The target was a DUF305 domain-containing protein: MIASLWYYQGRSRKGIFDHRAIKPENVFNQCANDFERSAYRRGFEPIAQTMFFEMGTAPVTNGVNANFVREMIPHHEGAVRMSNNVLQFNICPGLKLILYAIITTQCEGIRQLKHLLNHLDNC

The starting binder was a nanobody, numbered sequentially along its chain: QVQLVESGGGLVQAGGSLRLSCAASGSISSFEYMGWYRQAPGKQRELVAAINSRDRTLYADSVKGRFTLSRDNAKNTVYLQMNSLKPEDTAVYYCNVQGIMVYWGQGTQVTVSS

Predicted complex (target, then binder):
Amino acid sequence: MIASLWYYQGRSRKGIFDHRAIKPENVFNQCANDFERSAYRRGFEPIAQTMFFEMGTAPVTNGVNANFVREMIPHHEGAVRMSNNVLQFNICPGLKLILYAIITTQCEGIRQLKHLLNHLDNC
Amino acid sequence: QVQLVESGGGLVQAGGSLRLSCAASGSISSFEYMGWYRQAPGKQRELVAAINSRDRTLYADSVKGRFTLSRDNAKNTVYLQMNSLKPEDTAVYYCNVQGIMVYWGQGTQVTVSS
């Protein structure tokens, strides 16, 4: 009993208990995997819809370079948003490390692509 | 750090109109996407309408011609004009804003009685 309470109260990254790090299961406990799967999909689907909408409505000009960049910026933004969405769930440490790398590299890529686009109008 | 305030929901008779608004405030760098989703009891949340930073719009087939989405960039606000409302439009309507992060409003109830 007591050990369970300590376990559910969580642990802080600084060694102090943080009850927000361990959350009790909600009212759908008997279908926990289905609930988590549903919550994940609710977050994922709008992000994917936005990404494809932005890619599909990107301006098209004569320059292949600029057209590619305009389509890839929302693609990268989608990857960052999708990564942030799944990080809200209990995921394995290996995947978590990969997601932080994705976010870091994709955010830097977005910044570089936007900067490059300002100089590519005729390519 | 973005706060979304939804308003304009309520009870209306079939054939009537409502105007929803969603005002965004807080630490906002830019809006890439703003839109409305809805969820009826026992159903999954679905896209209703969305507008991007280039004013391109997307509507669900079930609302095309009846709903109009518009945006006021000076107020960081989107509006959903809902005309010719049907009982099937009854749902909680959620504002969604996507920049680097994704934000959701708390929802506003729309109920259309026959």

All structures and outcomes here were computed rather than measured, so read every effect on binding as a prediction.

The first trial changed binder Tyr33 to Arg, in CDR1, and the prediction was that it hurt binding. The tyrosine had rested against target Thr50 and Phe53, whereas the arginine variant could not be placed reliably on the target. A flexible, charged side chain was probably a poor substitute on that largely nonpolar patch. The starting design remained the running best.

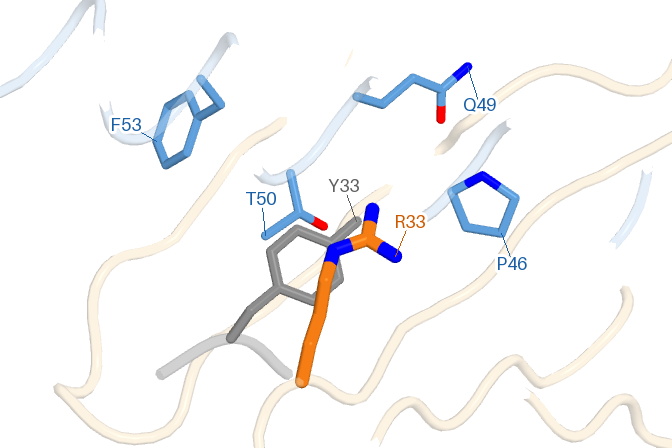
Binder Tyr33 to Arg, with the old side chain in gray, the new one in orange, and target Pro46, Gln49, Thr50 and Phe53 in blue. In every panel, a dashed line is a polar contact in that particular model; the text follows the consensus of the predictions, so the two can differ.

Compared with the running best, the binder carrying Asn52 to Gly, in CDR2, showed a gain in predicted affinity. The asparagine had leaned on target Phe53 and Glu54 and hydrogen-bonded to Glu54 and Thr57; glycine merely brushed Glu54. Binder Arg56 gained a hydrogen bond to the backbone of target Thr57, while binder Tyr33 lost its packing against target Phe53. Removing a side chain may have let the loop settle more comfortably, even at the cost of contacts. This became the running best.

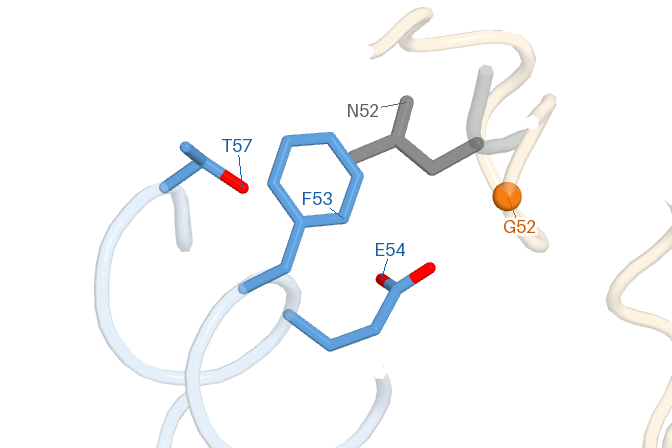
Binder Asn52 to Gly, beside target Phe53, Glu54 and Thr57.

The next trial paired binder Phe31 to Tyr with Arg54 to Tyr, and its modelled affinity came out ahead. Position 31 had no lasting contact with either side chain. Arg54 had none in the running best, but Tyr54 lay against target Ala58, Pro59 and Arg70 and hydrogen-bonded to the Arg70 backbone. Binder Leu47 met target Gln49 and binder Ser53 bonded to target Glu54, while the Arg56 bond was lost. The contacts pointed to Tyr54, though neither mutation was tested alone. Both were carried forward.

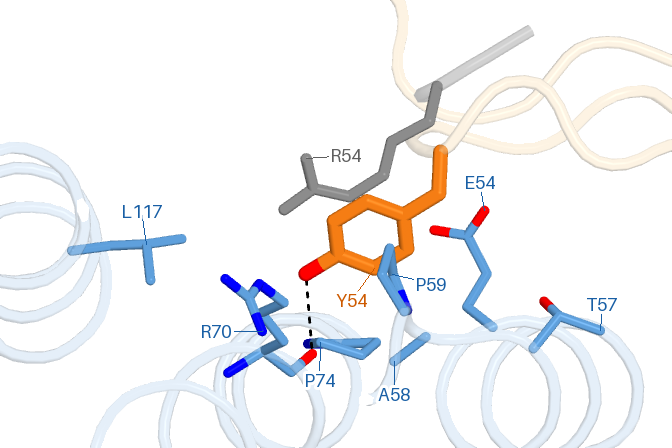
Binder Arg54 to Tyr, with target residues including Ala58, Pro59 and Arg70.

For binder Tyr33 to Trp, the computed result was far weaker binding. Tyrosine sat against target Thr50 and Phe53 in the running best, and with tryptophan no dependable arrangement of the complex emerged. Being aromatic was evidently not enough. Like arginine, tryptophan may have needed more room than the site offered, and the mutation was dropped.

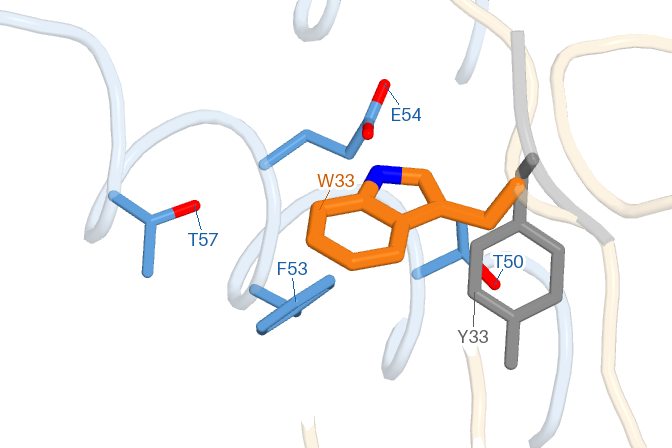
Binder Tyr33 to Trp, laid onto the earlier design's pose, with target Thr50, Phe53, Glu54 and Thr57.

Binder Tyr33 to Thr, together with Gly99 to Asp in CDR3, seemed to help predicted binding. Threonine kept the packing against target Thr50 and Phe53 and added a hydrogen bond to Glu54, as a compact side chain with both a methyl and a hydroxyl can. Asp99 kept glycine's backbone hydrogen bond to target Arg81. Binder Ile100 gained contact with target Val80, while binder Leu47 and Tyr54 let go of target Gln49 and Arg70, respectively. The credit could not be divided, and both mutations entered the running best.

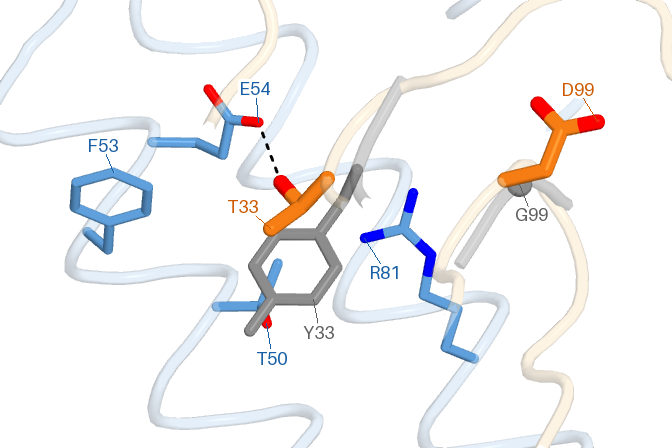
Binder Tyr33 to Thr and Gly99 to Asp, with target Thr50, Phe53, Glu54 and Arg81.

Against that design, the binder carrying Gly52 to Arg and Val102 to Leu showed a large loss of predicted affinity. Gly52 had grazed target Phe53 and Glu54, and Val102 had nestled against target Ile47 and Arg81. The variant gave no trustworthy structure of the complex. Crowding at position 52 was plausible, but the larger leucine could also have contributed. Neither was kept.

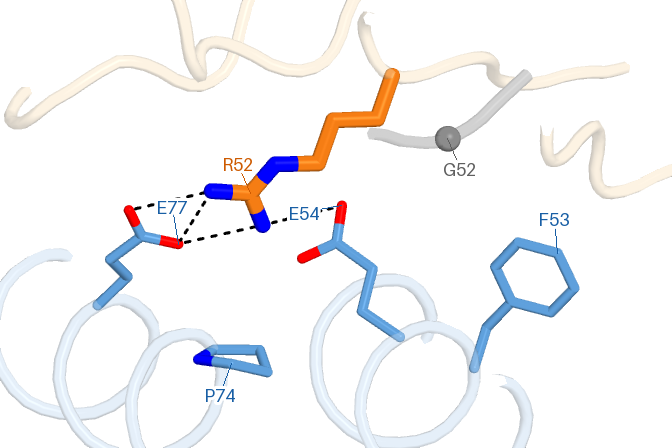
Binder Gly52 to Arg, with target Phe53, Glu54, Pro74 and Glu77.

With binder Asp99 to Trp, computed affinity fell behind the running best. The backbone hydrogen bond to target Arg81 survived, and binder Tyr54 regained its bond to the backbone of target Arg70. However, binder Thr33 lost its packing on target Phe53, as did binder Ile100 on target Val80. The bulky ring may have shifted its neighbors while adding no contact of its own. Aspartate stayed.

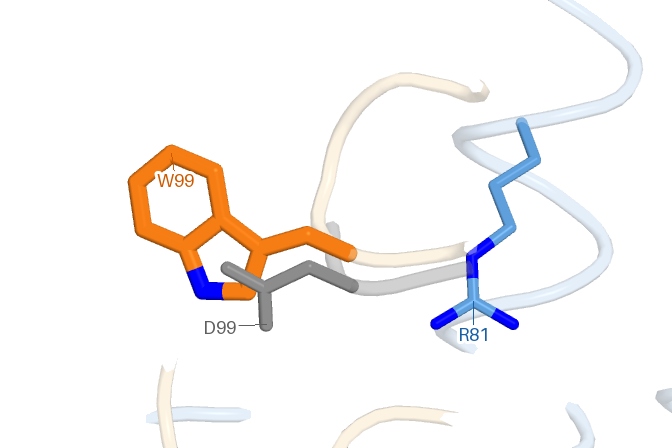
Binder Asp99 to Trp, beside target Arg81.

The calculation for binder Tyr31 to Asp gave essentially unaltered binding. Tyrosine had made no persistent contact, whereas aspartate formed a salt bridge with target Lys114 and came near the negatively charged target Glu77. A similar like-charge approach by binder Glu32 to Glu77 disappeared. Attraction and repulsion may have roughly balanced on this patch of mixed charge, and Tyr31 was retained.

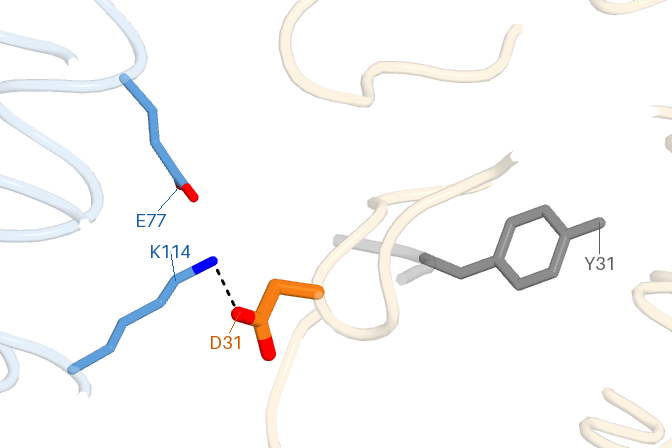
Binder Tyr31 to Asp, with target Glu77 and Lys114.

Three binder mutations then came together, Glu32 to Ser, Ser53 to Lys and Ile100 to Leu, and they were predicted to help binding. Glu32 had made a salt bridge with target Lys114, but it also pressed on target Glu77 and lay near Glu54; serine did none of this. Lys53 gave up serine's hydrogen bonds to target Glu54 and found no steady partner. At position 100, packing moved from target Val80 and Cys107 to Val80 and Glu77. Relief of charge repulsion was a reasonable explanation, though no mutation was isolated. All three joined the running best.

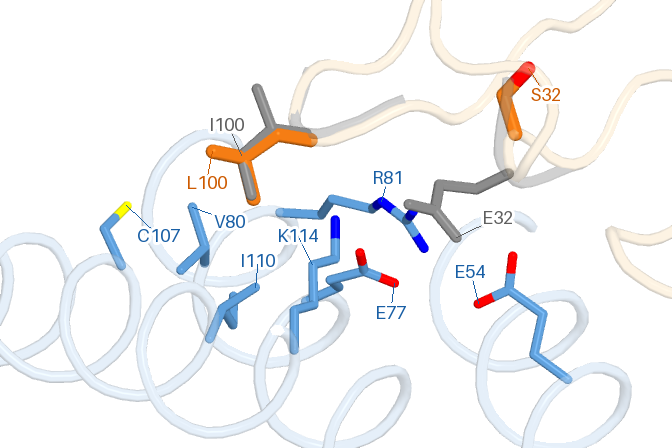
Binder Ile100 to Leu and Glu32 to Ser, with target residues including Glu54, Glu77, Val80, Cys107 and Lys114.

In comparison, the binder carrying Gly52 to Ser showed about the same predicted affinity. Serine packed against target Phe53, which glycine had only skimmed, and binder Ala50 reached that ring too. Binder Arg56 lost its hydrogen bond to the backbone of target Thr57. A very small side chain apparently fitted here without any net benefit, so glycine stayed.

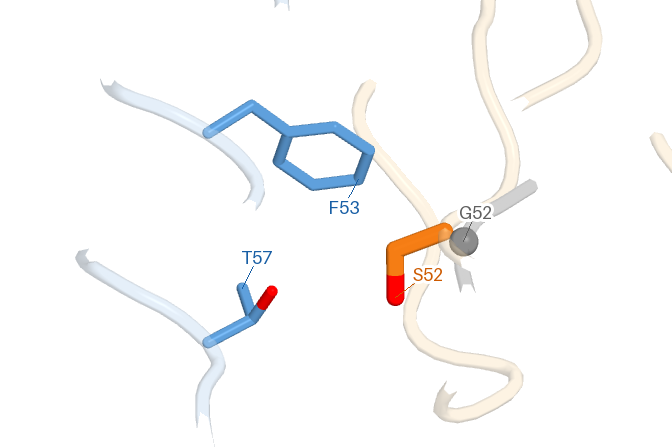
Binder Gly52 to Ser, beside target Phe53 and Thr57.

The modelled affinity of the binder's Leu58 to Ser variant, set against the running best, came out even. Both side chains touched target Phe53, suggesting that this CDR2 contact did not depend on leucine's hydrophobic bulk. The mutation was not adopted.

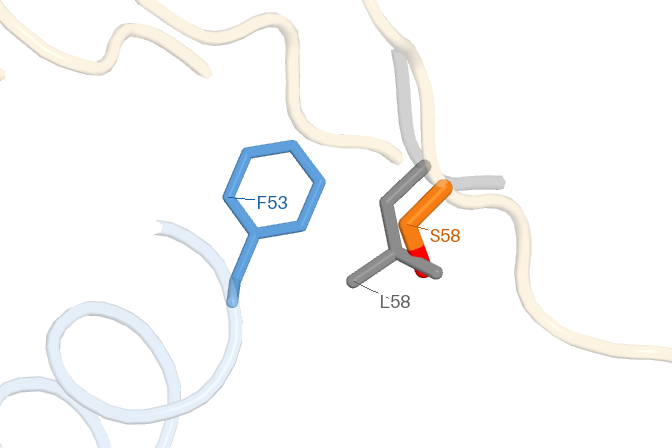
Binder Leu58 to Ser, next to target Phe53.

Computed binding was also little altered for binder Leu58 to Ala with Leu100 to Ile. Alanine still reached target Phe53, and isoleucine, like leucine, lay against target Glu77 and Val80. The two isomers looked interchangeable in this setting, which hinted that the earlier gain owed more to position 32 or 53. The running best stood.

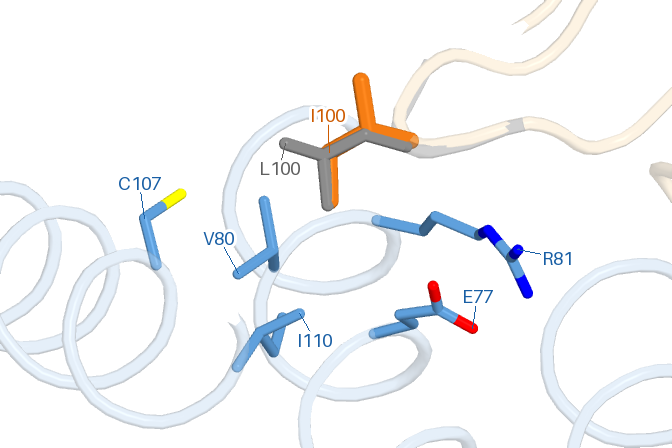
Binder Leu100 to Ile, with target Glu77, Val80, Arg81, Cys107 and Ile110.

Binder Leu58 to Lys appeared neutral for predicted binding. Lysine preserved leucine's contact with target Phe53, presumably through its hydrocarbon stem, which would leave the charged tip free to face water. Leucine was kept.

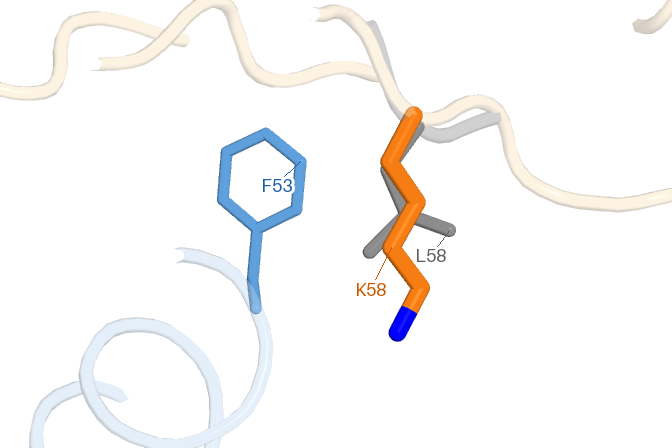
Binder Leu58 to Lys, beside target Phe53.

Relative to the running best, the binder with Met101 to Ser in CDR3 showed no real change in expected affinity. Methionine had made only glancing contact with target Asn84, and serine made no lasting contact at all. There was probably little to lose at this position, and the mutation was set aside.

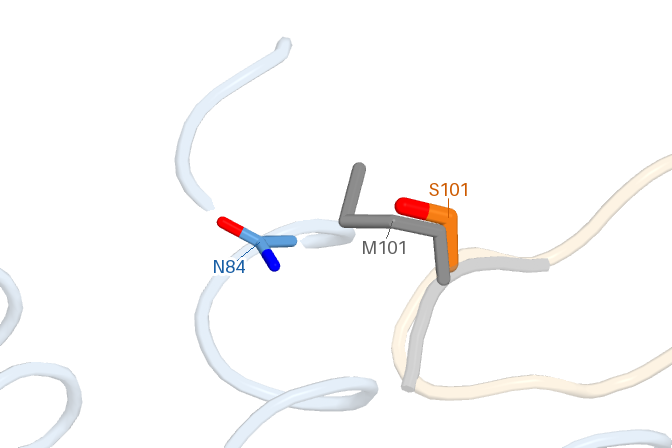
Binder Met101 to Ser, with target Asn84.

The variant combining binder Thr57 to Val and Leu100 to Gln came out level in predicted affinity. Binder position 57 just brushed target Phe53 either way. Glutamine kept the packing on target Val80, lost that on Glu77 and used its backbone to hydrogen-bond to Asn84. Binder Lys53 gained a backbone hydrogen bond to target Glu54 and binder Tyr54 re-engaged target Arg70, while binder Thr33 lost its hold on target Phe53 and Glu54. These shifts may have offset one another, and neither mutation was taken forward.

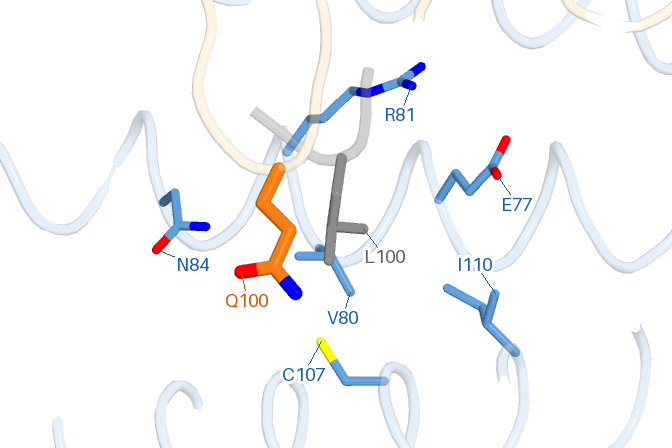
Binder Leu100 to Gln, with target residues including Glu77, Val80 and Asn84.

For binder Asp55 to Gly with Leu58 to Lys, the computation returned much the same binding. Position 55 had no stable contact before or after, and lysine again took leucine's place against target Phe53. Binder Lys53 engaged target Glu54 and binder Tyr54 bonded to the backbone of target Arg70, but binder Thr33 slipped off target Phe53 and binder Arg56 lost its bond to target Thr57. The loop seemed to trade one set of contacts for another, and the running best was unchanged.

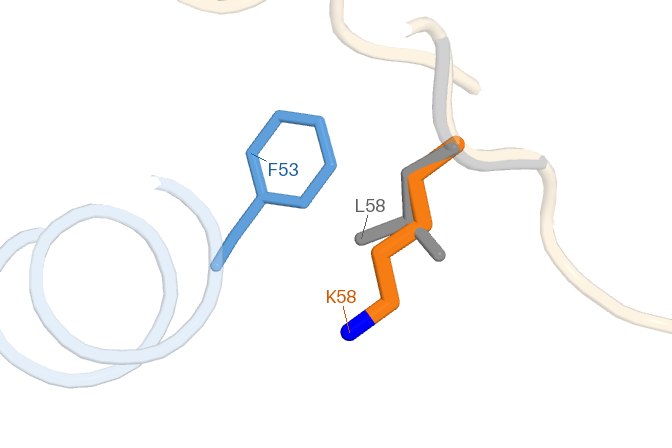
Binder Leu58 to Lys, shown with target Phe53.

Pairing binder Asp55 to Gly with Leu58 to Ile also looked neutral in the prediction. Position 55 remained without a partner, and isoleucine maintained the contact with target Phe53. Binder Lys53 now lay against target Glu54 and Pro74, with a backbone hydrogen bond to Glu54, while the same binder Thr33 and Arg56 contacts fell away. The shared glycine may have caused the similar rearrangement. Neither mutation was retained.

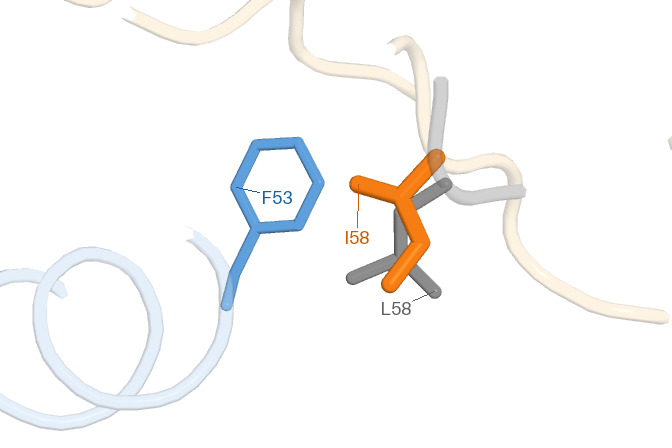
Binder Leu58 to Ile, next to target Phe53.

The binder carrying Gly52 to Val, Tyr54 to Ile and Leu58 to Met showed a steep loss of modelled affinity against the running best. Valine pressed on target Thr50, Phe53 and Glu54, where glycine had hardly touched Phe53, and methionine added Thr50 to leucine's Phe53 contact. Isoleucine lost tyrosine's contact with target Pro59. Binder Lys53 and Arg56 gained packing, but binder Thr33 lost target Phe53 and Glu54, and binder Arg45 exchanged its hydrogen bond to the backbone of target Arg42 for a like-charge approach. The branched valine may have wedged the interface out of register, although losing the tyrosine could have mattered as much. The variant was discarded.

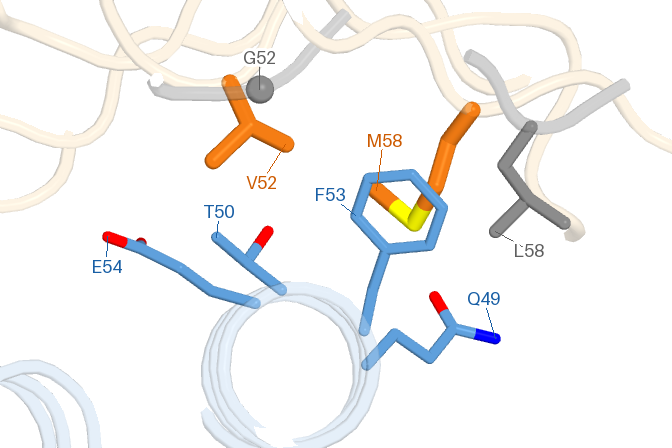
Binder Gly52 to Val and Leu58 to Met, with target Gln49, Thr50, Phe53 and Glu54.

With binder Gly52 to Met, Tyr54 to Trp and Val102 to Asp, predicted affinity came out far behind. The original residues had, in turn, grazed target Phe53, covered Pro59, and rested on Ile47 and Arg81; the variant could not be positioned with any assurance. Bulk at position 52, a larger ring at 54 and a charge beside the nonpolar target Ile47 were all possible causes. None of the mutations was kept.

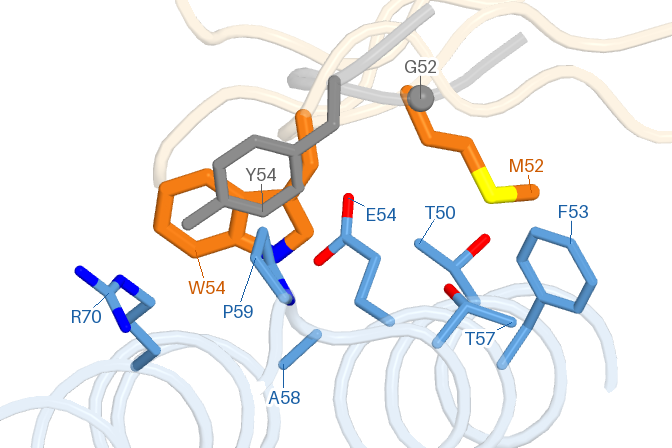
Binder Tyr54 to Trp and Gly52 to Met, with target residues including Phe53, Glu54, Pro59 and Arg70.

The overall best was the design from the ninth trial: QVQLVESGGGLVQAGGSLRLSCAASGSISSYSTMGWYRQAPGKQRELVAAIGKYDRTLYADSVKGRFTLSRDNAKNTVYLQMNSLKPEDTAVYYCNVQDLMVYWGQGTQVTVSS

It carried Phe31 to Tyr, Glu32 to Ser, Tyr33 to Thr, Asn52 to Gly, Ser53 to Lys, Arg54 to Tyr, Gly99 to Asp and Ile100 to Leu. It was predicted to bind far better than the starting design, with moderate confidence in the modelled interface.

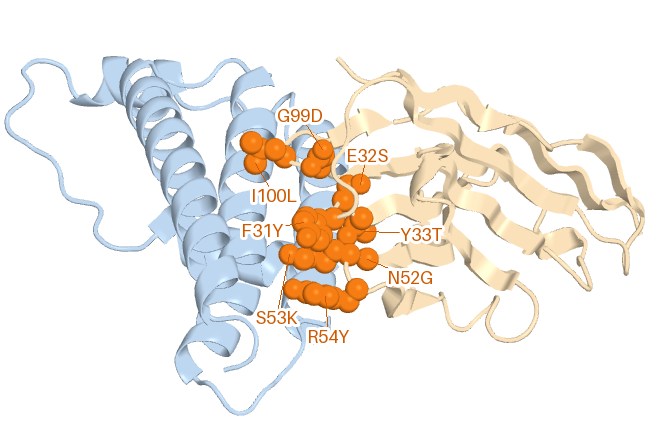
The whole final complex, with the target in pale blue, the binder in pale orange and the side chains that differ from the start as orange spheres.

So what did this target want from a binder? The predictions favored compact side chains facing target Thr50, Phe53 and Glu54: a threonine at binder position 33, able both to pack and to hydrogen-bond, and glycine or serine at 52. They also favored designs with tyrosine at binder position 54, against target Pro59, and an uncharged residue at 32, near the target's glutamates.

In CDR3, binder Gln98 hydrogen-bonded to target Pro46, Thr50 and Arg81, and the backbone of binder Asp99 also held Arg81. Leucine or isoleucine at binder position 100 covered target Val80, with glutamine tolerated, and binder Val102 lay against target Ile47 and Arg81. From the framework, binder Tyr37 and Trp104 met target Pro46, and binder Arg45 bonded to target Arg42. Those framework residues, like Gln98 and the binder Arg56 that held target Thr57, were never varied, so their importance rested on contacts alone. Binder positions 31, 55, 58 and 101 accepted the substitutions tried.

The predictions argued against long or bulky residues at binder position 33 and tryptophan at 99. Every design with valine, methionine or arginine at 52 also fared far worse, although each carried other mutations at 54 or 102. Overall, they favored leaving room around target Phe53 over crowding more contacts onto it.